# Reading a nanobody interface on a bacterial aromatic ring hydroxylase

The surface covered by this nanobody is built mostly from loops of its target, a bacterial aromatic ring hydroxylase. It offers an acidic side chain, exposed backbone groups, and hydrophobic and aromatic patches.

Target sequence: MIHESTVLDALMDVIDPELGINIVDLGLIYGIEIDEEGDDRGISIQFTLTYPGCPVGDLIQSEIVRVVTEATGLPVGATIIWNPPWNMERMSEAARLELGYPI

Starting nanobody: QVQLVESGGGLVQPGGSLRLSCAASGFTFSNYPMNWYRQVPGQGLEWVTSILVKGKTNYADSVKGRFTVSRDNPKSTVSLQMNSLKPEDTGVYYCMAIDVENLQIVHWGQGTQVTVSS

Numbering runs sequentially along each chain, without an antibody scheme. The binder's framework initially rests on the target's Pro17, Glu18, Pro55 and Val56, while its CDR loops reach Glu18, Leu19, Tyr51, Trp86 and Tyr101.

All structures and binding effects here come from computation, not measurement. Each candidate mutates the incumbent, the best design so far, and is compared with it.

## 1. Positions 52, 98 and 103

The binder receives arginine in place of Leu52, threonine in place of Ile98 and asparagine in place of Leu103. All three original residues touch the target's Leu19; Ile98 also meets Glu18, and Leu103 meets Trp86.

This candidate's predicted grip is far looser than before, and no reliable pose emerges. Removing so much hydrophobic cover from Leu19 may be responsible, though no single mutation can be blamed.

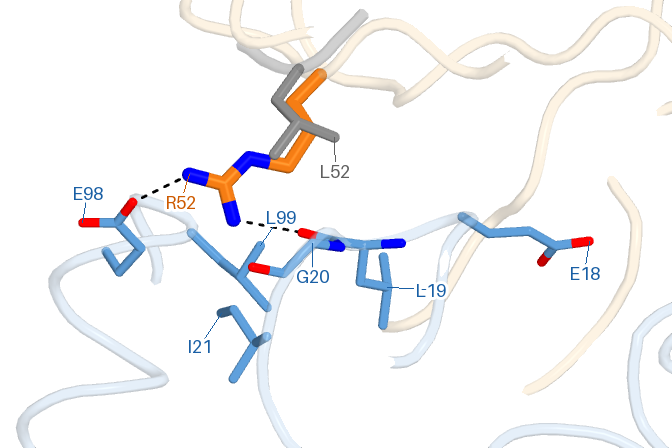
Arginine in place of Leu52 near the target's Glu18, Leu19 and Leu99, with the old side chain gray, the new one orange and target residues blue. Only one of the repeated predictions is pictured each time, with dashes for its possible hydrogen bonds; the discussion ignores those that don't recur across predictions.

## 2. Position 50

Tyrosine goes in place of Ser50 in CDR2, which hydrogen-bonds to the backbone of the target's Pro17.

In silico, affinity declines steeply relative to the incumbent. The binder's placement becomes uncertain, plausibly because a bulky ring cannot fit where serine approaches the target's backbone.

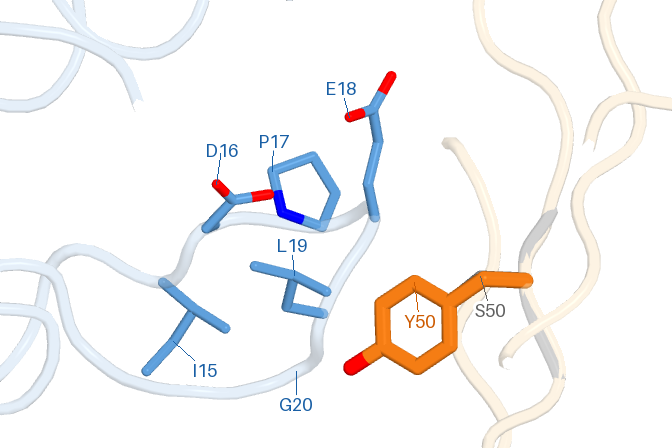
Tyrosine in place of Ser50, overlaid on the earlier pose beside the target's Pro17, Glu18 and Leu19.

## 3. Position 98

Arginine goes in place of Ile98, a CDR3 residue lying against the target's Glu18 and Leu19.

This mutation pushes predicted binding upward, and the candidate becomes the incumbent. Arginine keeps both contacts and adds a salt bridge to Glu18, a hydrogen bond to Thr50 and packing against Tyr51, which the binder's Gln104 relinquishes. A long hydrocarbon stem with a positive tip probably suits an acid surrounded by nonpolar groups.

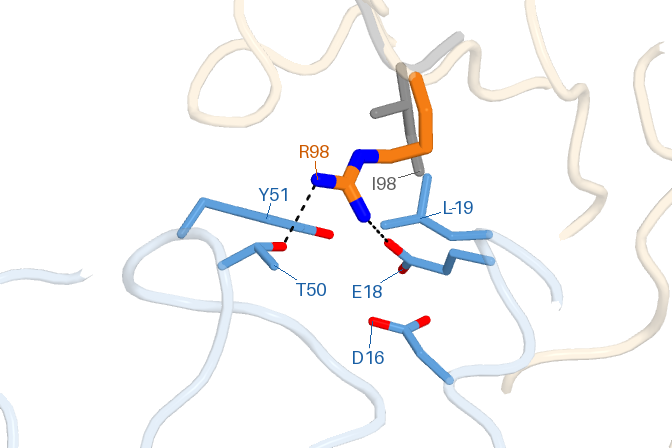
Arginine in place of Ile98, with the target's Glu18, Leu19, Thr50 and Tyr51.

## 4. Positions 33 and 100

The binder takes phenylalanine in place of Pro33 in CDR1 and isoleucine in place of Val100 in CDR3. Proline only grazes the target's Glu18 and Leu19; valine's backbone hydrogen-bonds to Tyr101.

The candidate gains predicted affinity, and both mutations carry forward. Phe33 covers Leu19, while Ile100 keeps the backbone bond and leans on Leu99 and Tyr101. The binder's Ser50 shifts its bond to the backbone of Glu18. Additional buried hydrophobic surface likely helps, though the two contributions cannot be separated.

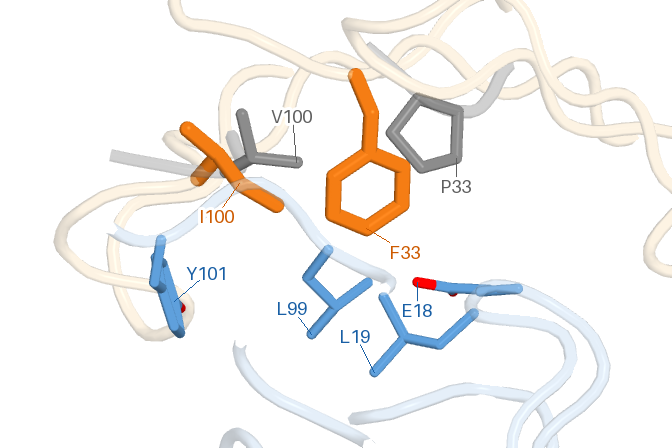
Phenylalanine in place of Pro33 and isoleucine in place of Val100, with the target's Leu19, Leu99 and Tyr101.

## 5. Positions 58, 98 and 101

Here the binder has leucine in place of Asn58, phenylalanine in place of Arg98 and leucine in place of Glu101. Arg98 engages the target's Glu18, Thr50 and Tyr51. Asn58 skims the loop from Pro17 to Gly20, and Glu101 skims Met88 and Tyr101.

The modelled grip is much looser than before. Leu58 meets Pro17 and Gly20, Leu101 stays peripheral, and Phe98 lies against Glu18 and Leu19. Covering the acid without a polar partner is a plausible cost.

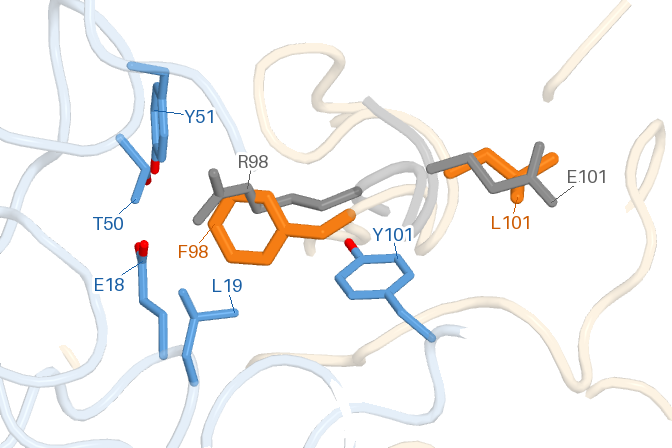
Phenylalanine in place of Arg98 and leucine in place of Glu101, with the target's Glu18, Leu19 and Tyr101.

## 6. Positions 50 and 96

Histidine goes in place of Ser50, which bonds to the backbone of the target's Glu18, and arginine in place of Met96, which brushes Glu18 and Tyr51.

Computed affinity falls far below the incumbent's. Yet His50 bonds to the backbones of Pro17 and Glu18, and Arg96 pairs with Glu18 and bonds to Tyr51. The framework's Leu45 and Trp47 lose contacts, suggesting that the larger residues disturb the fit.

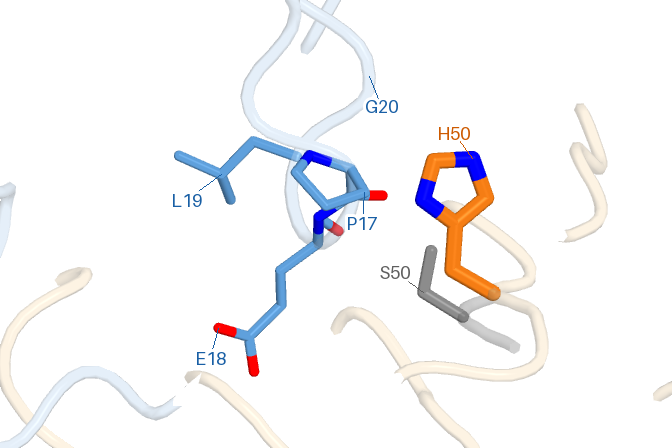
Histidine in place of Ser50, beside the target's Pro17 and Glu18.

## 7. Positions 50, 98 and 100

The binder carries alanine in place of Ser50, tyrosine in place of Arg98 and arginine in place of Ile100. The first two originals engage the target's Glu18; isoleucine rests on Leu99 and Tyr101.

Together, these mutations push predicted binding sharply downward. Ala50 loses serine's hydrogen bond, Tyr98 bonds to Glu18 and Thr50 without a charge, and Arg100 reaches the backbone of Gly100 but leaves Leu99. Each loss could contribute.

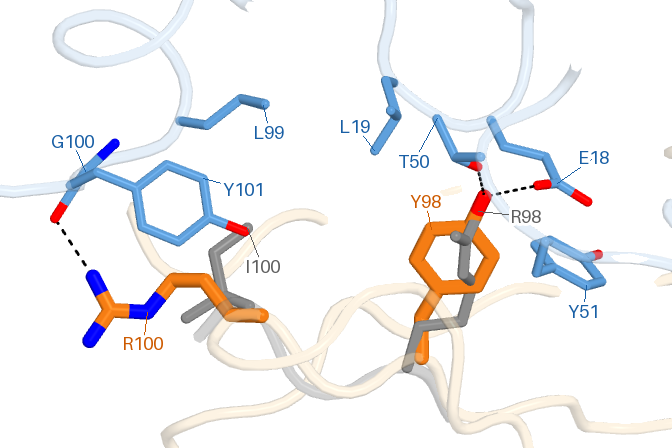
Tyrosine in place of Arg98 and arginine in place of Ile100, with the target's Glu18, Thr50, Gly100 and Tyr101.

## 8. Position 58

Leucine alone goes in place of Asn58, which lightly touches the target's loop from Pro17 to Gly20.

The candidate roughly keeps its predicted affinity, so the incumbent stays. Leucine settles against Leu19 and Gly20, while the binder's Asn35 loses Glu18. This also makes Leu58 an unlikely sole cause of candidate 5's decline.

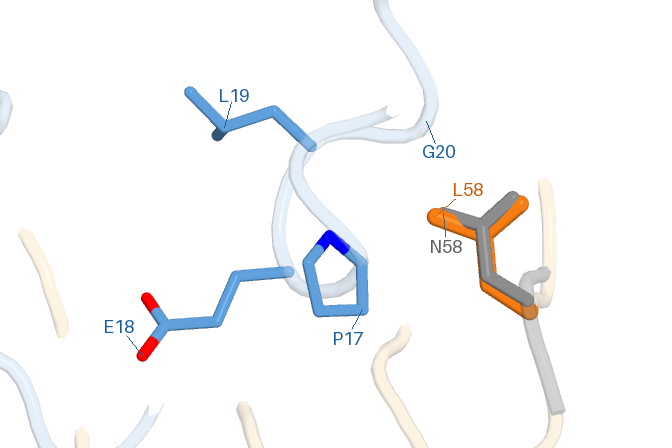
Leucine in place of Asn58, beside the target's Leu19 and Gly20.

## 9. Positions 98 and 103

Isoleucine returns in place of Arg98, the partner of the target's Glu18, and tryptophan goes in place of Leu103, which touches Trp86.

The predicted grip is about as tight as before, and neither mutation is kept. Ile98 retains only Tyr51, but Trp103 spreads across Leu19, Thr50, Trp86 and Leu99 and hydrogen-bonds to Tyr101. Its broad ring may compensate for the missing salt bridge.

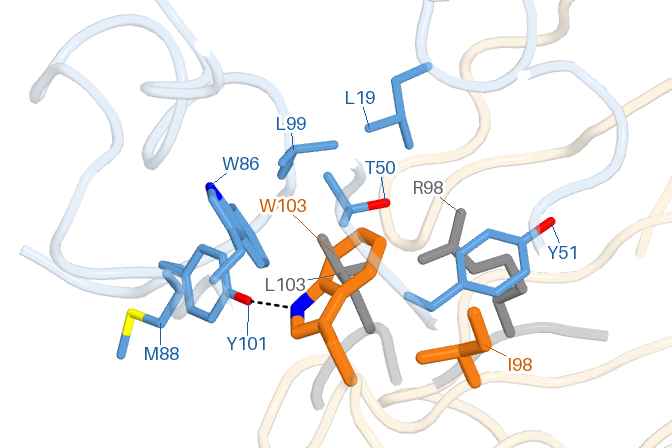
Tryptophan in place of Leu103 and isoleucine in place of Arg98, with the target's Leu19, Tyr51, Trp86 and Tyr101.

## 10. Positions 35, 100 and 103

The binder receives valine in place of Asn35, tyrosine in place of Ile100 and aspartate in place of Leu103. The originals contact, respectively, the target's Glu18, Leu99 with Tyr101, and Trp86.

In silico, affinity declines relative to the incumbent. Val35 and Asp103 find no lasting partners, and Tyr100 holds Tyr101 but not Leu99. Thinner packing probably accounts for the decline.

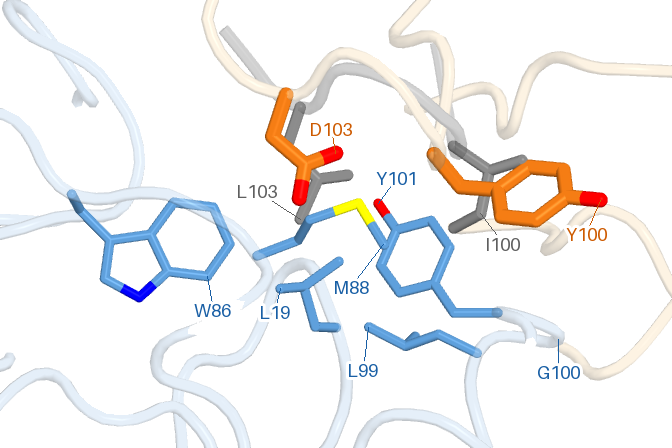
Tyrosine in place of Ile100 and aspartate in place of Leu103, with the target's Trp86, Leu99 and Tyr101.

## 11. Position 101

Alanine goes in place of Glu101, a CDR3 residue that just brushes the target's Met88 and Tyr101.

This mutation moves predicted binding essentially nowhere and is set aside. Alanine only grazes Met88, suggesting that glutamate contributes little in this incumbent.

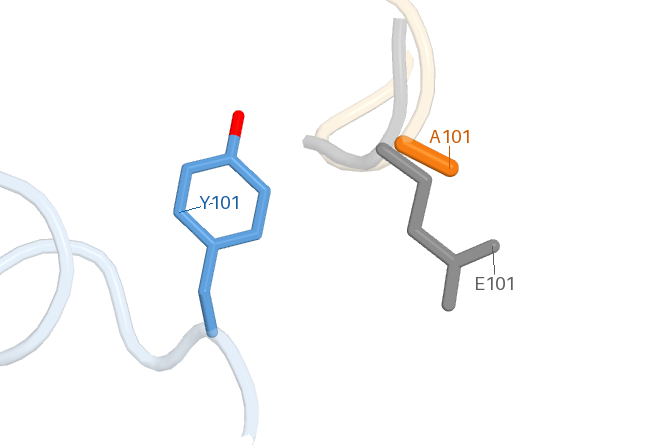
Alanine in place of Glu101, near the target's Tyr101.

## 12. Positions 98, 100 and 103

CDR3 takes histidine in place of Arg98, valine in place of Ile100 and arginine in place of Leu103. The originals hold, respectively, the target's Glu18, Thr50 and Tyr51; Leu99 and Tyr101; and Trp86.

The candidate loses a great deal of predicted affinity. His98 keeps only Tyr51 and Val100 leaves Leu99, although Arg103 takes over the salt bridge and the bond to Thr50. Reproducing those interactions from another position apparently does not suffice.

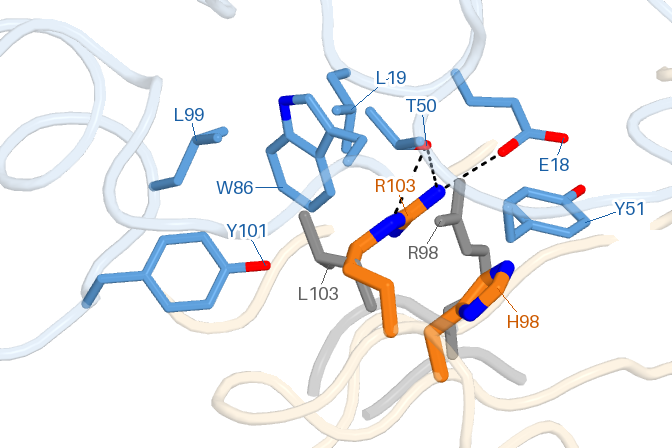
Arginine in place of Leu103 and histidine in place of Arg98, with the target's Glu18, Thr50, Tyr51 and Trp86.

## 13. Positions 35, 50 and 58

The binder has histidine in place of Asn35, tyrosine in place of Ser50 and lysine in place of Asn58. The first two originals touch the target's Glu18, while Asn58 skims the same loop.

The computed grip is far looser than before. His35 and Lys58 bond to the backbones of Glu18 and Gly20, respectively, while Tyr50 covers Glu18 and Leu19 without serine's bond. Given candidate 2, tyrosine is the leading suspect.

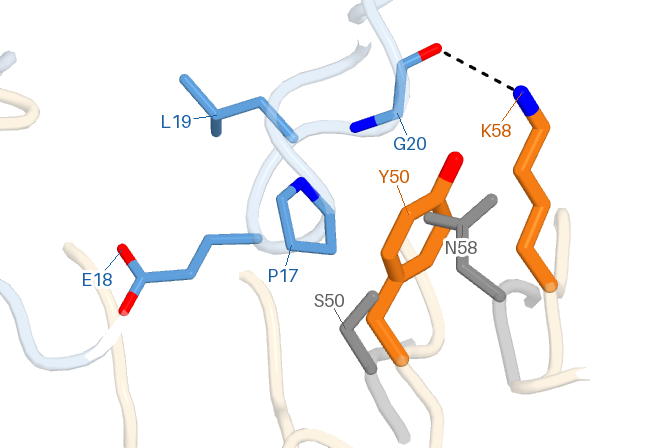
Tyrosine in place of Ser50 and lysine in place of Asn58, with the target's Glu18, Leu19 and Gly20.

## 14. Positions 98 and 104

Isoleucine goes in place of Arg98, which pairs with the target's Glu18, and proline in place of Gln104, which touches Tyr51 and bonds to the backbone of Trp86.

Modelled affinity declines relative to the incumbent. Ile98 touches only Tyr51, and Pro104 scarcely reaches Tyr51 and Pro52. Polar contacts disappear at both positions, this time without a tryptophan that might compensate.

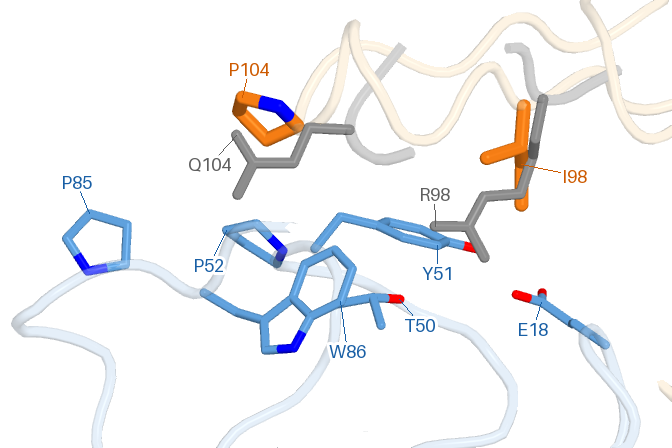
Isoleucine in place of Arg98 and proline in place of Gln104, with the target's Glu18, Tyr51 and Trp86.

## 15. Position 53

Isoleucine goes in place of Val53 in CDR2, which only skirts the target's Leu99.

The mutation leaves predicted binding about level, and the incumbent stands. Isoleucine remains just as marginal, so its extra carbon probably buries little surface.

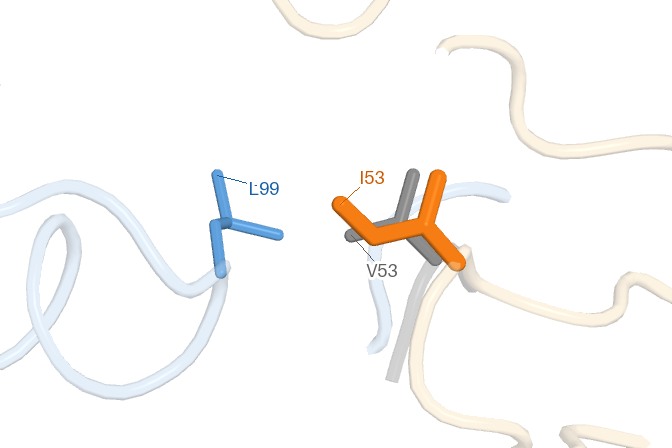
Isoleucine in place of Val53, near the target's Leu99.

## 16. Position 100

Leucine goes in place of Ile100, which rests on the target's Leu99 and Tyr101 and makes a backbone bond to the latter.

The candidate more or less keeps its predicted affinity and is not adopted. Leucine preserves these contacts, suggesting that the patch accepts either branching pattern.

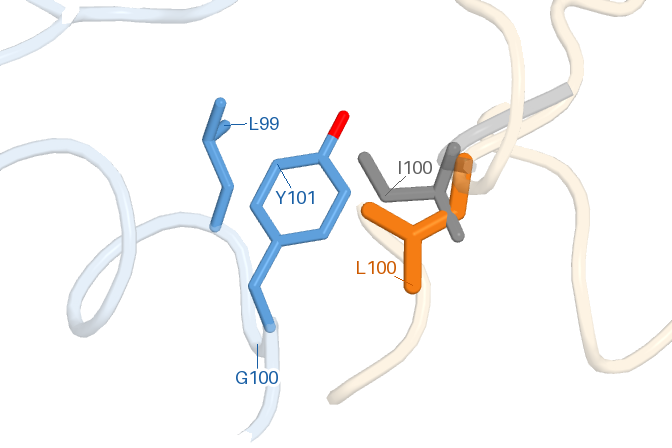
Leucine in place of Ile100, with the target's Leu99 and Tyr101.

## 17. Positions 54, 58 and 103

The binder takes asparagine in place of Lys54, leucine in place of Asn58 and asparagine in place of Leu103. Lys54 touches the target's Gly100, Asn58 grazes Pro17 through Gly20, and Leu103 meets Trp86.

The predicted grip is tighter than before, and all three mutations carry forward. Asn54 bonds to the backbone of Glu98, Asn103 bonds to those of Thr50 and Trp86, and Leu58 covers Leu19 and Gly20. The binder's Ile100 loses its backbone bond but gains Leu19 and Trp86. Since Leu58 alone is neutral, the gain probably involves one or both asparagines, whose compact amides suit exposed backbone.

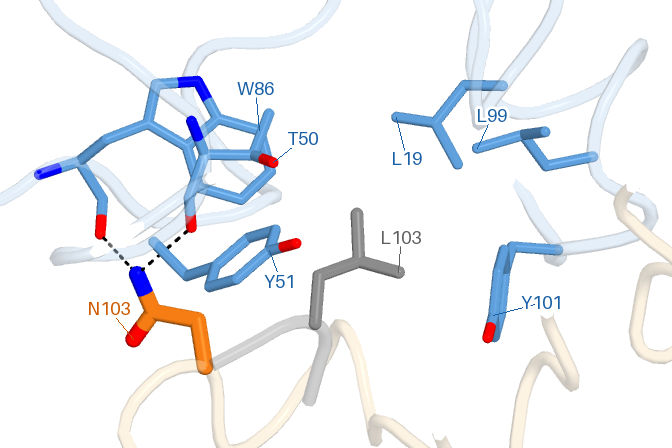
Asparagine in place of Leu103, with the target's Leu19, Thr50 and Trp86.

## 18. Positions 96, 98 and 106

CDR3 receives arginine in place of Met96, methionine in place of Arg98 and leucine in place of Val106. Met96 brushes the target's Glu18 and Tyr51, Arg98 engages both along with Thr50, and Val106 rests on Tyr51.

In silico, affinity drops far below the incumbent's. Arg96 reaches Tyr51 and the backbone of Gly53, Met98 keeps only Tyr51, and Leu106 loses stable contact. The salt bridge and the backbone bonds of the binder's Asn103 vanish, suggesting wider disruption of CDR3.

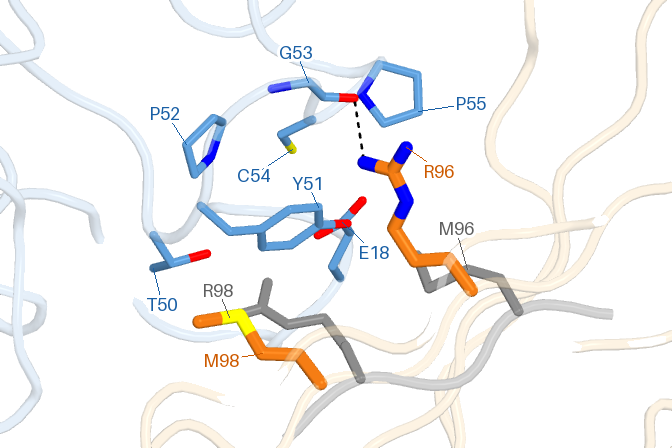
Methionine in place of Arg98 and arginine in place of Met96, with the target's Glu18, Tyr51 and Gly53.

## 19. Positions 33, 98 and 106

The binder carries leucine in place of Phe33, glutamine in place of Arg98 and isoleucine in place of Val106. Phe33 covers the target's Leu19 and Leu99, Arg98 pairs with Glu18, and Val106 touches Tyr51.

These mutations push predicted binding steeply downward. No dependable pose is available to explain why, although losing both an aromatic ring and a charge could matter.

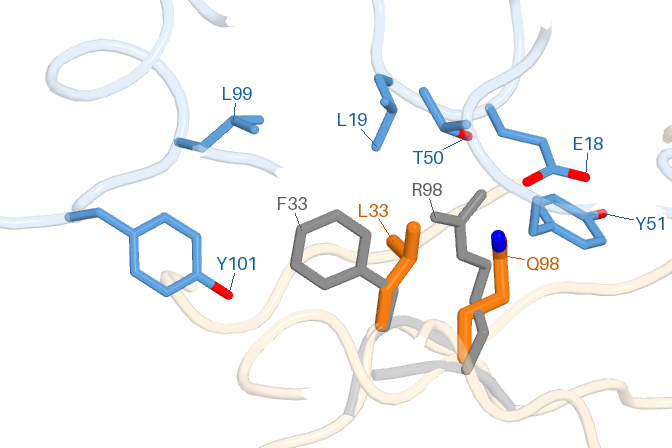
Glutamine in place of Arg98 and leucine in place of Phe33, overlaid on the earlier pose near the target's Glu18, Leu19 and Leu99.

## What this target wants

Candidate 17 is the best overall, with a confidently modelled interface and far stronger predicted binding than the starting design. It carries the mutations to Phe33, Asn54, Leu58, Arg98, Ile100 and Asn103.

Final nanobody: QVQLVESGGGLVQPGGSLRLSCAASGFTFSNYFMNWYRQVPGQGLEWVTSILVNGKTLYADSVKGRFTVSRDNPKSTVSLQMNSLKPEDTGVYYCMARDIENNQIVHWGQGTQVTVSS

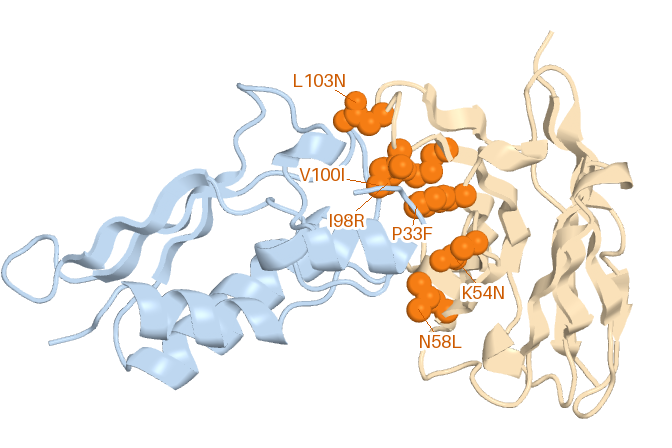
The final complex, with the target pale blue, the binder pale orange and side chains that differ from the start as orange spheres.

The predictions favor an interface organized around the target's Glu18. The binder's Arg98, the only mutation shown to help by itself, supplies a countercharge, while Tyr37 and a small, polar Ser50 supply hydrogen bonds.

Around this center, they favor hydrophobic cover: the binder's Phe33 and Leu58 over the target's Leu19, an aliphatic residue at 100 against Tyr101, and Val106 against Tyr51. The framework's Leu45 and Trp108 rest on the target's Pro55, and Trp47 on Pro17. The binder's asparagines at 54 and 103 meet exposed backbone, though their support comes only from a combination, and its Lys56 pairs with the target's Glu98. Binder positions 53 and 101 appear tolerant of the mutations tested singly.

The predictions discourage bulk at binder position 50 and removing Arg98 without compensation, which only the candidate with Trp103 appears to provide. Arginine at 96 occurs only in much poorer candidates, so a salt bridge to the target's Glu18 seems to help only when the surrounding fit survives.